Scientist: The target is a DUF504 domain-containing protein from Nitrososphaerota, possibly just one domain of it, and the binder is a nanobody.

Target sequence: MARKGRLEEIFSKALYADDAALYSVSYRDFENIVEVSLPEFVSLSENLQVIPQNRIVLVKKGNQILYRKHGY

Starting binder: QVQLVESGGGLVQAEGSLRLSCLVSGDISSSFSGGWYRQAPGKQREFVARISSSGFTIYADSVRGRFTISKDNSKKTLYLQMGSLQPEDTAVYYCRLGWYEDYWGQGTQVTVSS

Predicted complex (target, then binder):
């Protein structure tokens, strides 16, 4: 089960306490799921301001799943 | 209301180049984000490239290194420079604005012959 506060905790740790380049974010863009690195996602989302969090479907560090949206 | 007009498509030989434009009219932010998508016959529409309001770009793996997305905020225009075109790039190309999925253009046909 994934929670919105969980994403904020994951991103804060990844950006300020870990190596963000080891993280990936998958988000829904129309009919596609697009996977980018966390640094790329931060740039794409204008520092996490403009992409609705409900578009995020998966966050990983390497092969470790840290967040998965229900039904994905 | 927002309207999108894609242009610049056409018939081109493999390895050729085209530049697509997407003119945006209506009430939009002075610095907009947007993207390009394409749909080949019998296939679902797929992501090609996106540019953020600040100018950060991402690309689908199939076009990375060959296509360049850009924009001109003052002209309210989104661009896609397509190089090293291949027959597999044949599709109708569409632009989208922001993260609002309600704004589709009519599309512009790109046909790449061998």
């Amino acid at each position: 089960m994934a929670r919105k506060g969980r994403l904020e905790e994951i991103f804060s740790k990844a950006l300020y306490a870990d190596d963000a380049a080891l993280y990936s974010v998958s988000y829904r863009d129309f009919e596609n799921i697009v996977e980018v690195s966390l640094p790329e996602f931060v740039s794409l989302s204008e520092n996490l301001q403009v992409i609705p969090q409900n578009r995020i479907v998966l966050v990983k560090k390497g092969n470790q799943i840290l967040y998965r949206k229900h039904g994905y | 209301q927002v309207q999108l007009v894609e242009s610049g498509g056409g018939l081109v030989q493999a390895e050729g180049s085209l530049r697509l434009s997407c003119l945006v009219s209506g009430d939009i932010s002075s610095s907009f984000s947007g993207g390009w998508y394409r749909q080949a016959p019998g296939k679902q529409r797929e992501f090609v490239a996106r540019i953020s309001s600040s100018g950060f770009t991402i690309y689908a793996d199939s076009v990375r290194g060959r296509f360049t997305i850009s924009k001109d905020n003052s002209k309210k225009t989104l661009y896609l420079q397509m190089g090293s075109l291949q027959p597999e790039d044949t599709a109708v190309y569409y632009c989208r604005l922001g993260w609002y999925e309600d704004y589709w253009g009519q599309g512009t046909q790109v046909t790449v012959s061998s």

Numbering each chain sequentially, what is the site like?

Colleague: The target offers a strand and loop from Tyr27 to Val36, a helix bearing Glu40, Ser43 and Leu44, and a loop with Glu46, Val50 and Ile51, followed by Arg55. All structures and binding outcomes here are computed from models, not measured.

Scientist: Each substitution is in the binder. Ser52 in CDR2 touches target Leu44 and hydrogen-bonds to Glu46. Does serine 52 to leucine damage the interface?

Colleague: Yes, binding likely suffers, so serine stays. No reliable pose emerges; leucine has no hydroxyl and may be too bulky here.

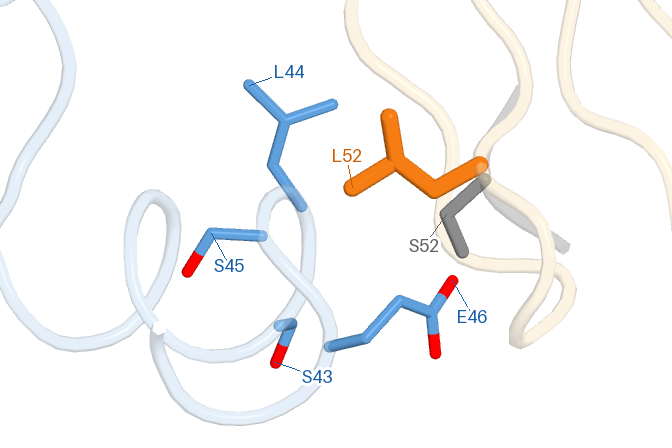
Serine 52 to leucine, overlaid on the earlier pose near target Leu44 and Glu46, with the old side chain gray, the new orange and target residues blue. Here and below, any dashes link polar atoms that lie close in one sampled model; some don't hold up in repeat predictions, and the text doesn't count them.

Scientist: Say we combine serine 33 to arginine, arginine 96 to lysine, tyrosine 100 to aspartate and glutamate 101 to aspartate. Ser33 and Tyr100 have no lasting contacts, Arg96 grazes target Phe30, and Glu101 rests against it. Gain, loss or no real change?

Colleague: A predicted gain, making this the best design so far. Arg33 forms a salt bridge with target Glu46 and touches Val50. Lys96 pairs with target Asp29, and Asp101 with Arg28 and Arg55, despite lying near the like-charged Asp29. Asp100 makes no steady contact. Matching charges probably helps, though this mutant cannot apportion the credit.

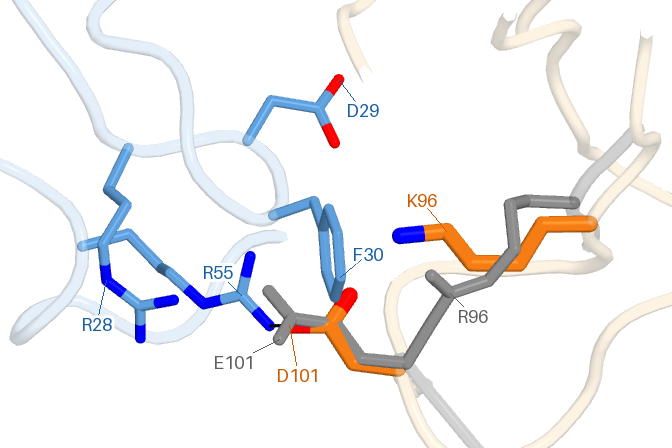
Glutamate 101 to aspartate and arginine 96 to lysine, with target Arg28, Asp29, Phe30 and Arg55.

Scientist: Take arginine 33 to serine, lysine 96 to arginine and aspartate 101 to glutamate, all at those salt bridges, plus threonine 57 to alanine, which has no target contact. Is that worse than the best design so far?

Colleague: Yes, worse in the prediction, so it is dropped. The bridges vanish, the likely cause, leaving Arg96 against target Phe30 and Glu101 just brushing it.

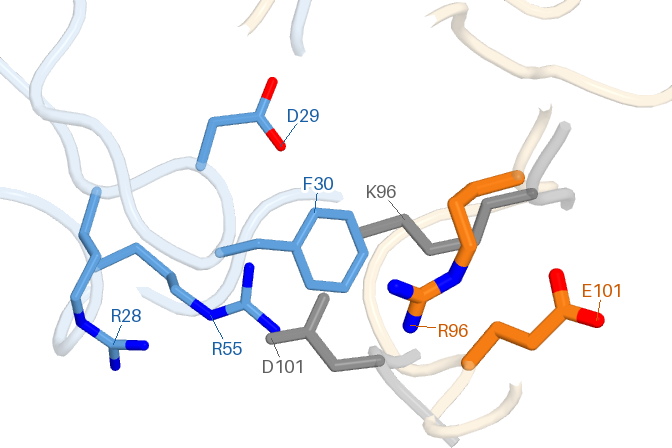
Aspartate 101 to glutamate and lysine 96 to arginine, with target Arg28, Asp29, Phe30 and Arg55.

Scientist: Binder Phe56 lies against target Glu40, Ser43 and Leu44. Binder Trp99 contacts Tyr27, Asp29, Leu44, Val50 and Ile51, with a backbone hydrogen bond to Arg55. Do phenylalanine 56 to isoleucine and tryptophan 99 to isoleucine together hurt?

Colleague: Yes, binding likely suffers badly, with no dependable pose. Branched side chains probably cover less surface than the flat rings, though either substitution could be responsible.

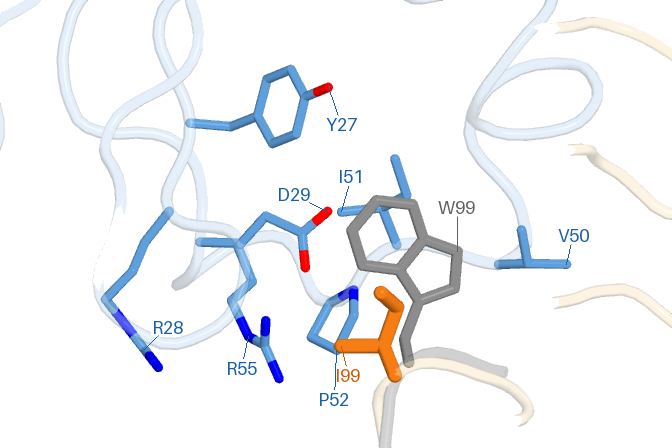
Tryptophan 99 to isoleucine, overlaid on the earlier pose near target Tyr27, Val50, Ile51 and Arg55.

Scientist: Binder Ser52 now rests against target Glu46. Serine 52 to lysine: gain or loss?

Colleague: A large predicted loss, and the complex is uncertain. Lysine complements the glutamate's charge, but there may be no room for its length.

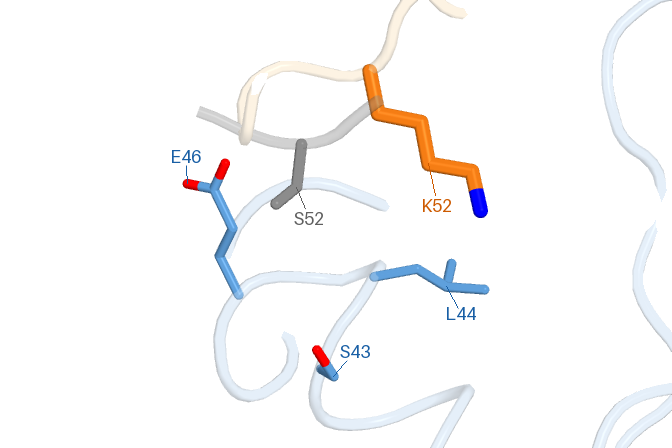
Serine 52 to lysine, with target Ser43, Leu44 and Glu46.

Scientist: Binder Ile58 touches target Leu44. Is the isoleucine 58 to leucine mutant worse?

Colleague: No, it's predicted to be better, and it carries forward. Leu58 keeps that contact and reaches target Val36. Branching farther from the backbone seems to suit this hydrophobic patch.

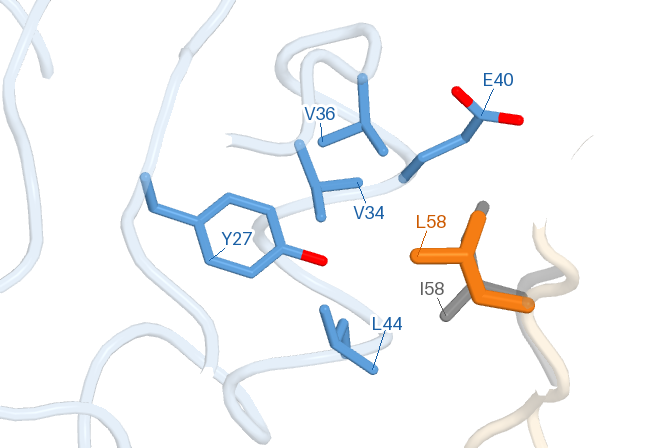
Isoleucine 58 to leucine, with target Val34, Val36 and Leu44.

Scientist: Does tryptophan 99 to tyrosine alone damage the interface, where the tryptophan spans target Tyr27, Leu44, Val50 and Ile51?

Colleague: Yes, binding likely suffers severely, so tryptophan stays. No convincing pose remains. An aromatic ring alone seems insufficient; the broader indole probably fills this largely nonpolar surface better.

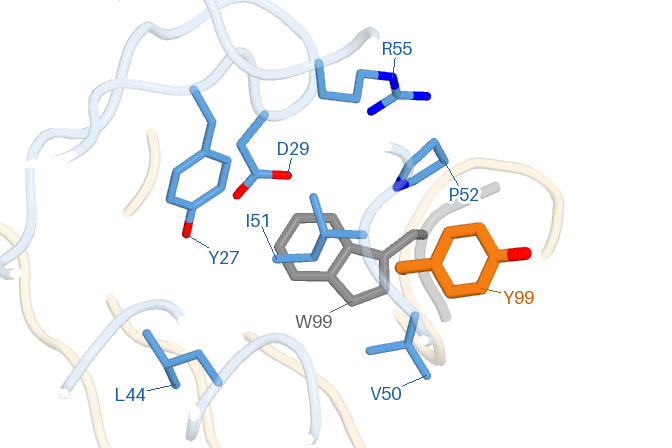
Tryptophan 99 to tyrosine, with target Tyr27, Leu44, Val50 and Ile51.

Scientist: Say we make glycine 34 to alanine in CDR1, where the glycine has no steady target contact. Gain, loss or neither?

Colleague: A predicted gain, and it is kept. Ala34 makes no steady contact either, so contacts don't explain it. The methyl might stabilize the binder's own shape.

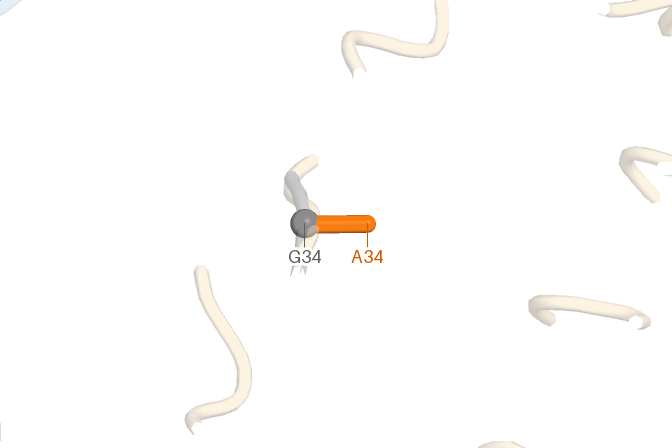
Glycine 34 to alanine, with no target residue close enough to draw.

Scientist: Binder Asp101 bridges target Arg28 and Arg55 and touches Phe30. Is aspartate 101 to glutamate worse by itself?

Colleague: Yes, it's predicted to be worse, so aspartate stays. Glu101 retains only the Arg55 bridge, and binder Lys96 loses target Asp29. With charge unchanged, the extra length probably disturbs the network.

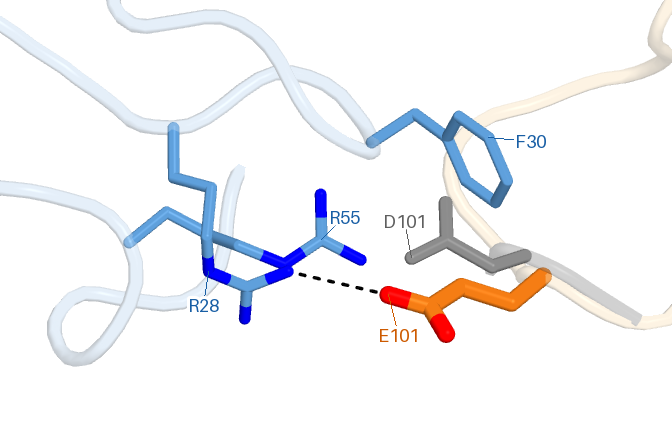
Aspartate 101 to glutamate, with target Arg28, Phe30 and Arg55.

Scientist: Binder Arg33 pairs with target Glu46 and touches Val50. Does arginine 33 to alanine do harm?

Colleague: Yes, binding likely suffers, and arginine is retained. Alanine reaches neither partner. Binder Ser52 gains a hydrogen bond to Glu46 as Ser53 loses one, and Arg50 pairs with target Asp29, but that apparently doesn't compensate.

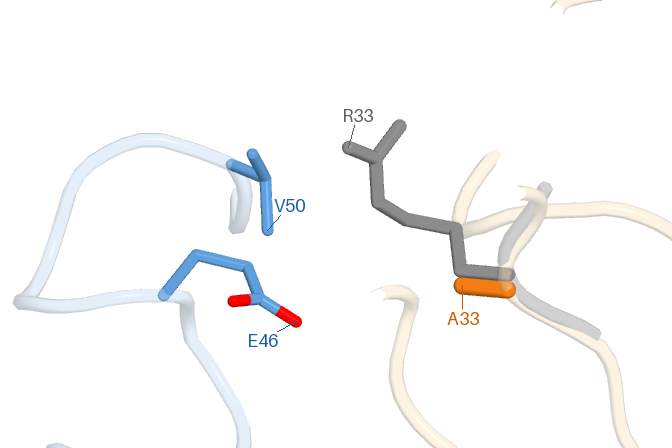
Arginine 33 to alanine, with target Glu46 and Val50.

Scientist: Suppose we pair serine 52 to leucine, beside target Glu46, with phenylalanine 56 to threonine, against the target helix. Gain or loss?

Colleague: A large predicted loss, without a trustworthy pose. Leu52 is already unfavorable alone, and threonine may leave the helix poorly covered.

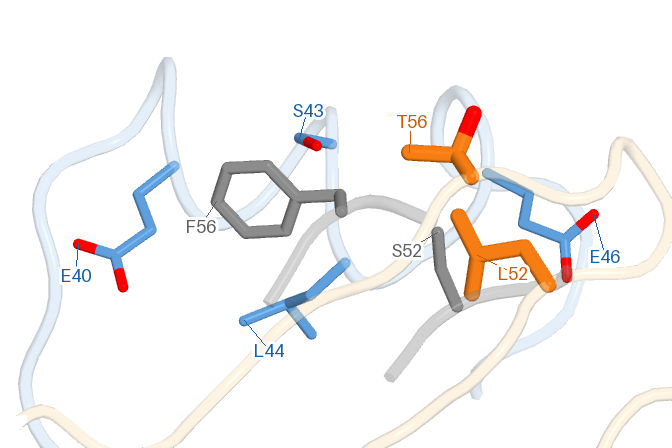
Serine 52 to leucine and phenylalanine 56 to threonine, with target Glu40, Ser43, Leu44 and Glu46.

Scientist: Consider arginine 33 to serine, lysine 96 to arginine and aspartate 101 to glutamate at the salt bridges, now with leucine 58 to valine, beside target Val36 and Leu44. Is that worse?

Colleague: Yes, far worse in the prediction, with no clear placement. Shortening position 58 may compound the disruption of the charge pairs.

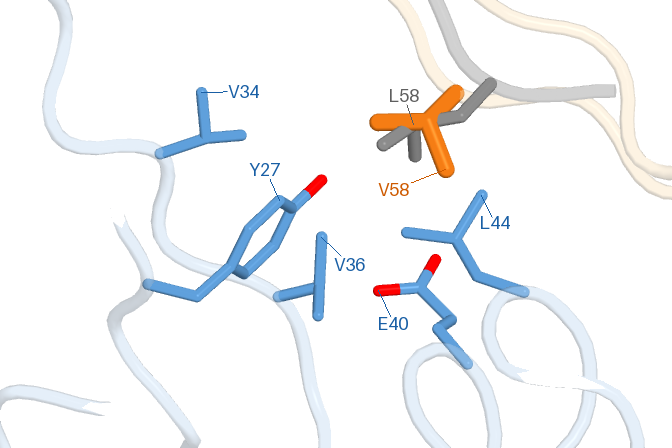
Leucine 58 to valine, with target Val34, Val36 and Leu44.

Scientist: Binder Arg50 only skims target Asp29 and Leu44, while Phe56 covers the helix. Do arginine 50 to histidine and phenylalanine 56 to glutamine damage the interface?

Colleague: Yes, binding likely suffers greatly, and the pose is unresolved. Polar glutamine may suit target Leu44 poorly, but the histidine could also be responsible.

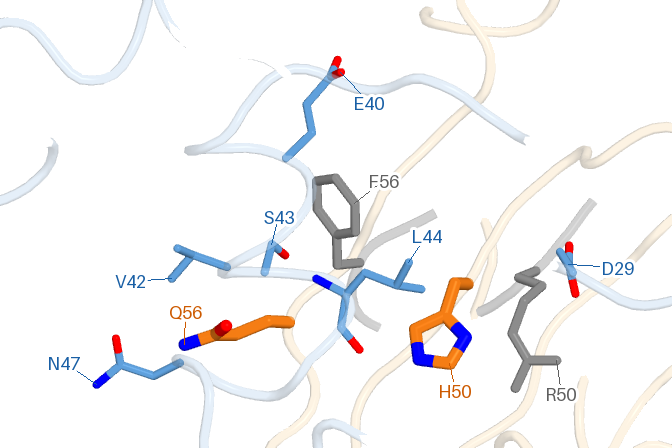
Phenylalanine 56 to glutamine and arginine 50 to histidine, with target Asp29, Glu40, Ser43 and Leu44.

Scientist: Say we make serine 30 to glycine and serine 54 to lysine. Neither serine now has a steady target contact. Gain, loss or no change?

Colleague: A predicted gain, giving a new best design so far. Neither replacement makes a lasting contact, so the cause is unclear. Loop flexibility or positive charge near the acidic helix might contribute.

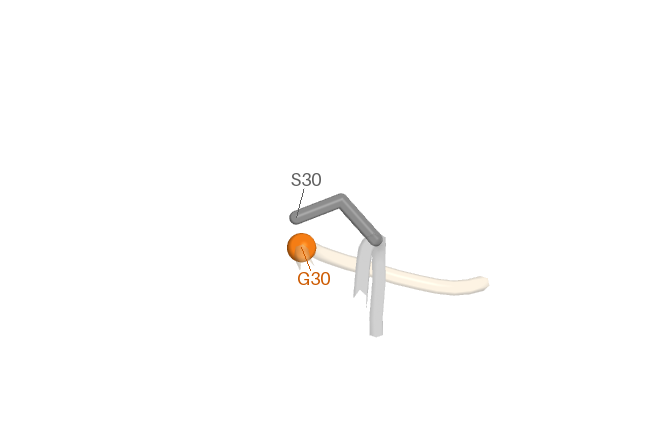
Serine 30 to glycine, with no target residue close enough to draw.

Scientist: Is serine 52 to proline with phenylalanine 56 to tyrosine worse? The old residues meet target Glu46 and the helix, respectively.

Colleague: Yes, it's predicted to be much worse, with no reliable pose. Proline may distort CDR2, so this doesn't show whether tyrosine alone is tolerated.

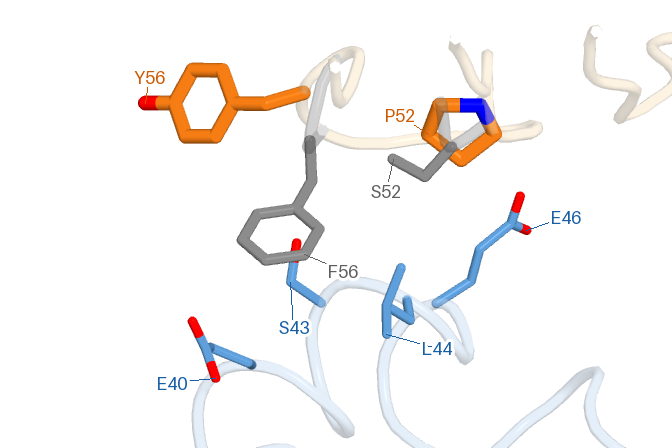
Phenylalanine 56 to tyrosine and serine 52 to proline, with target Glu40, Ser43, Leu44 and Glu46.

Scientist: Does arginine 33 to phenylalanine with tryptophan 99 to methionine hurt? The arginine pairs with target Glu46, and the tryptophan covers the patch around Ile51.

Colleague: Yes, binding likely suffers heavily, and the docking is uncertain. Phenylalanine cannot form the salt bridge, and flexible methionine probably replaces the indole poorly.

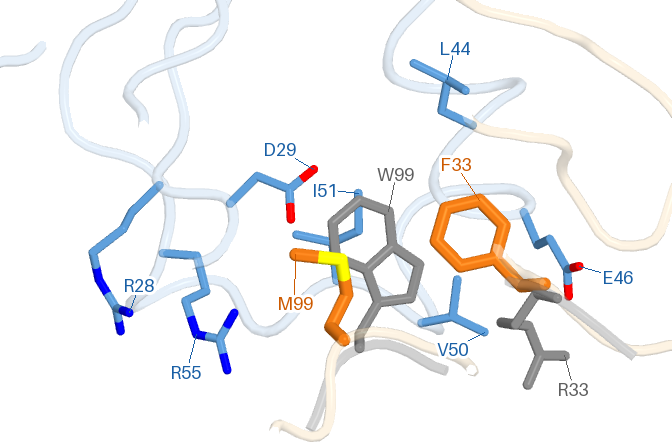
Tryptophan 99 to methionine and arginine 33 to phenylalanine, with target Leu44, Glu46, Val50 and Ile51.

Scientist: Take arginine 33 to tyrosine and serine 53 to arginine, where both old residues bond to target Glu46, plus phenylalanine 56 to aspartate and leucine 58 to asparagine, where both touch Leu44. Gain or loss?

Colleague: A large predicted loss, with no credible pose. Plausibly the Glu46 bonds are disrupted while polar groups face a hydrophobic patch, though the effects can't be separated.

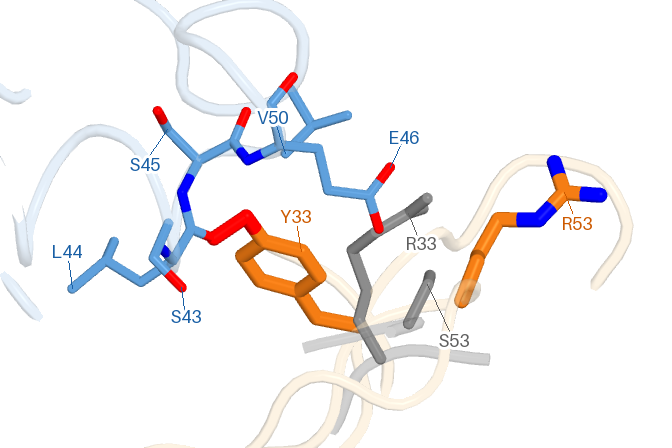
Arginine 33 to tyrosine and serine 53 to arginine, with target Leu44, Glu46 and Val50.

Scientist: Is serine 52 to histidine worse, at that contact with target Glu46?

Colleague: Yes, far worse by prediction, with no settled pose. Since leucine and lysine also fare poorly, size seems the shared problem.

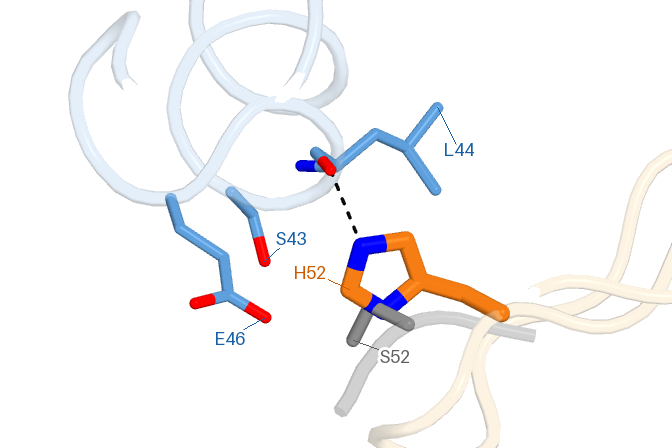
Serine 52 to histidine, with target Ser43, Leu44 and Glu46.

Scientist: Which design is best overall?

Colleague: The one carrying Gly30, Arg33, Ala34, Lys54, Leu58, Lys96, Asp100 and Asp101. It is predicted to bind far better than the start, with a confidently modelled interface.

Final binder: QVQLVESGGGLVQAEGSLRLSCLVSGDISGSFRAGWYRQAPGKQREFVARISSKGFTLYADSVRGRFTISKDNSKKTLYLQMGSLQPEDTAVYYCKLGWDDDYWGQGTQVTVSS

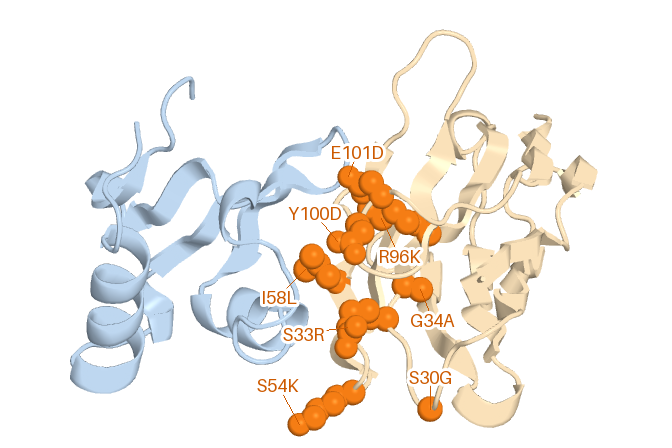
The final complex, with the target pale blue, the binder pale orange and side chains differing from the start as orange spheres.

Scientist: What does this target want from a binder?

Colleague: The predictions favor hydrophobic cover around target Leu44: binder Trp99 extending to Tyr27, Val50 and Ile51, Leu58 reaching Val36, and probably Phe56 on the helix, although it is never changed alone. They also favor charges of suitable reach, with binder Arg33 facing target Glu46, Lys96 facing Asp29, and the short Asp101 meeting Arg28 and Arg55. Small serines at binder positions 52 and 53 sit against Glu46.

The binder's framework, unchanged throughout, completes the interface: Tyr37 hydrogen-bonds to target Asp29, Phe47 meets Asn32 and Val34, and Arg45 and Trp104 touch Phe30. The predictions argue against adding bulk at binder position 52, shrinking Trp99, removing Arg33 or lengthening Asp101.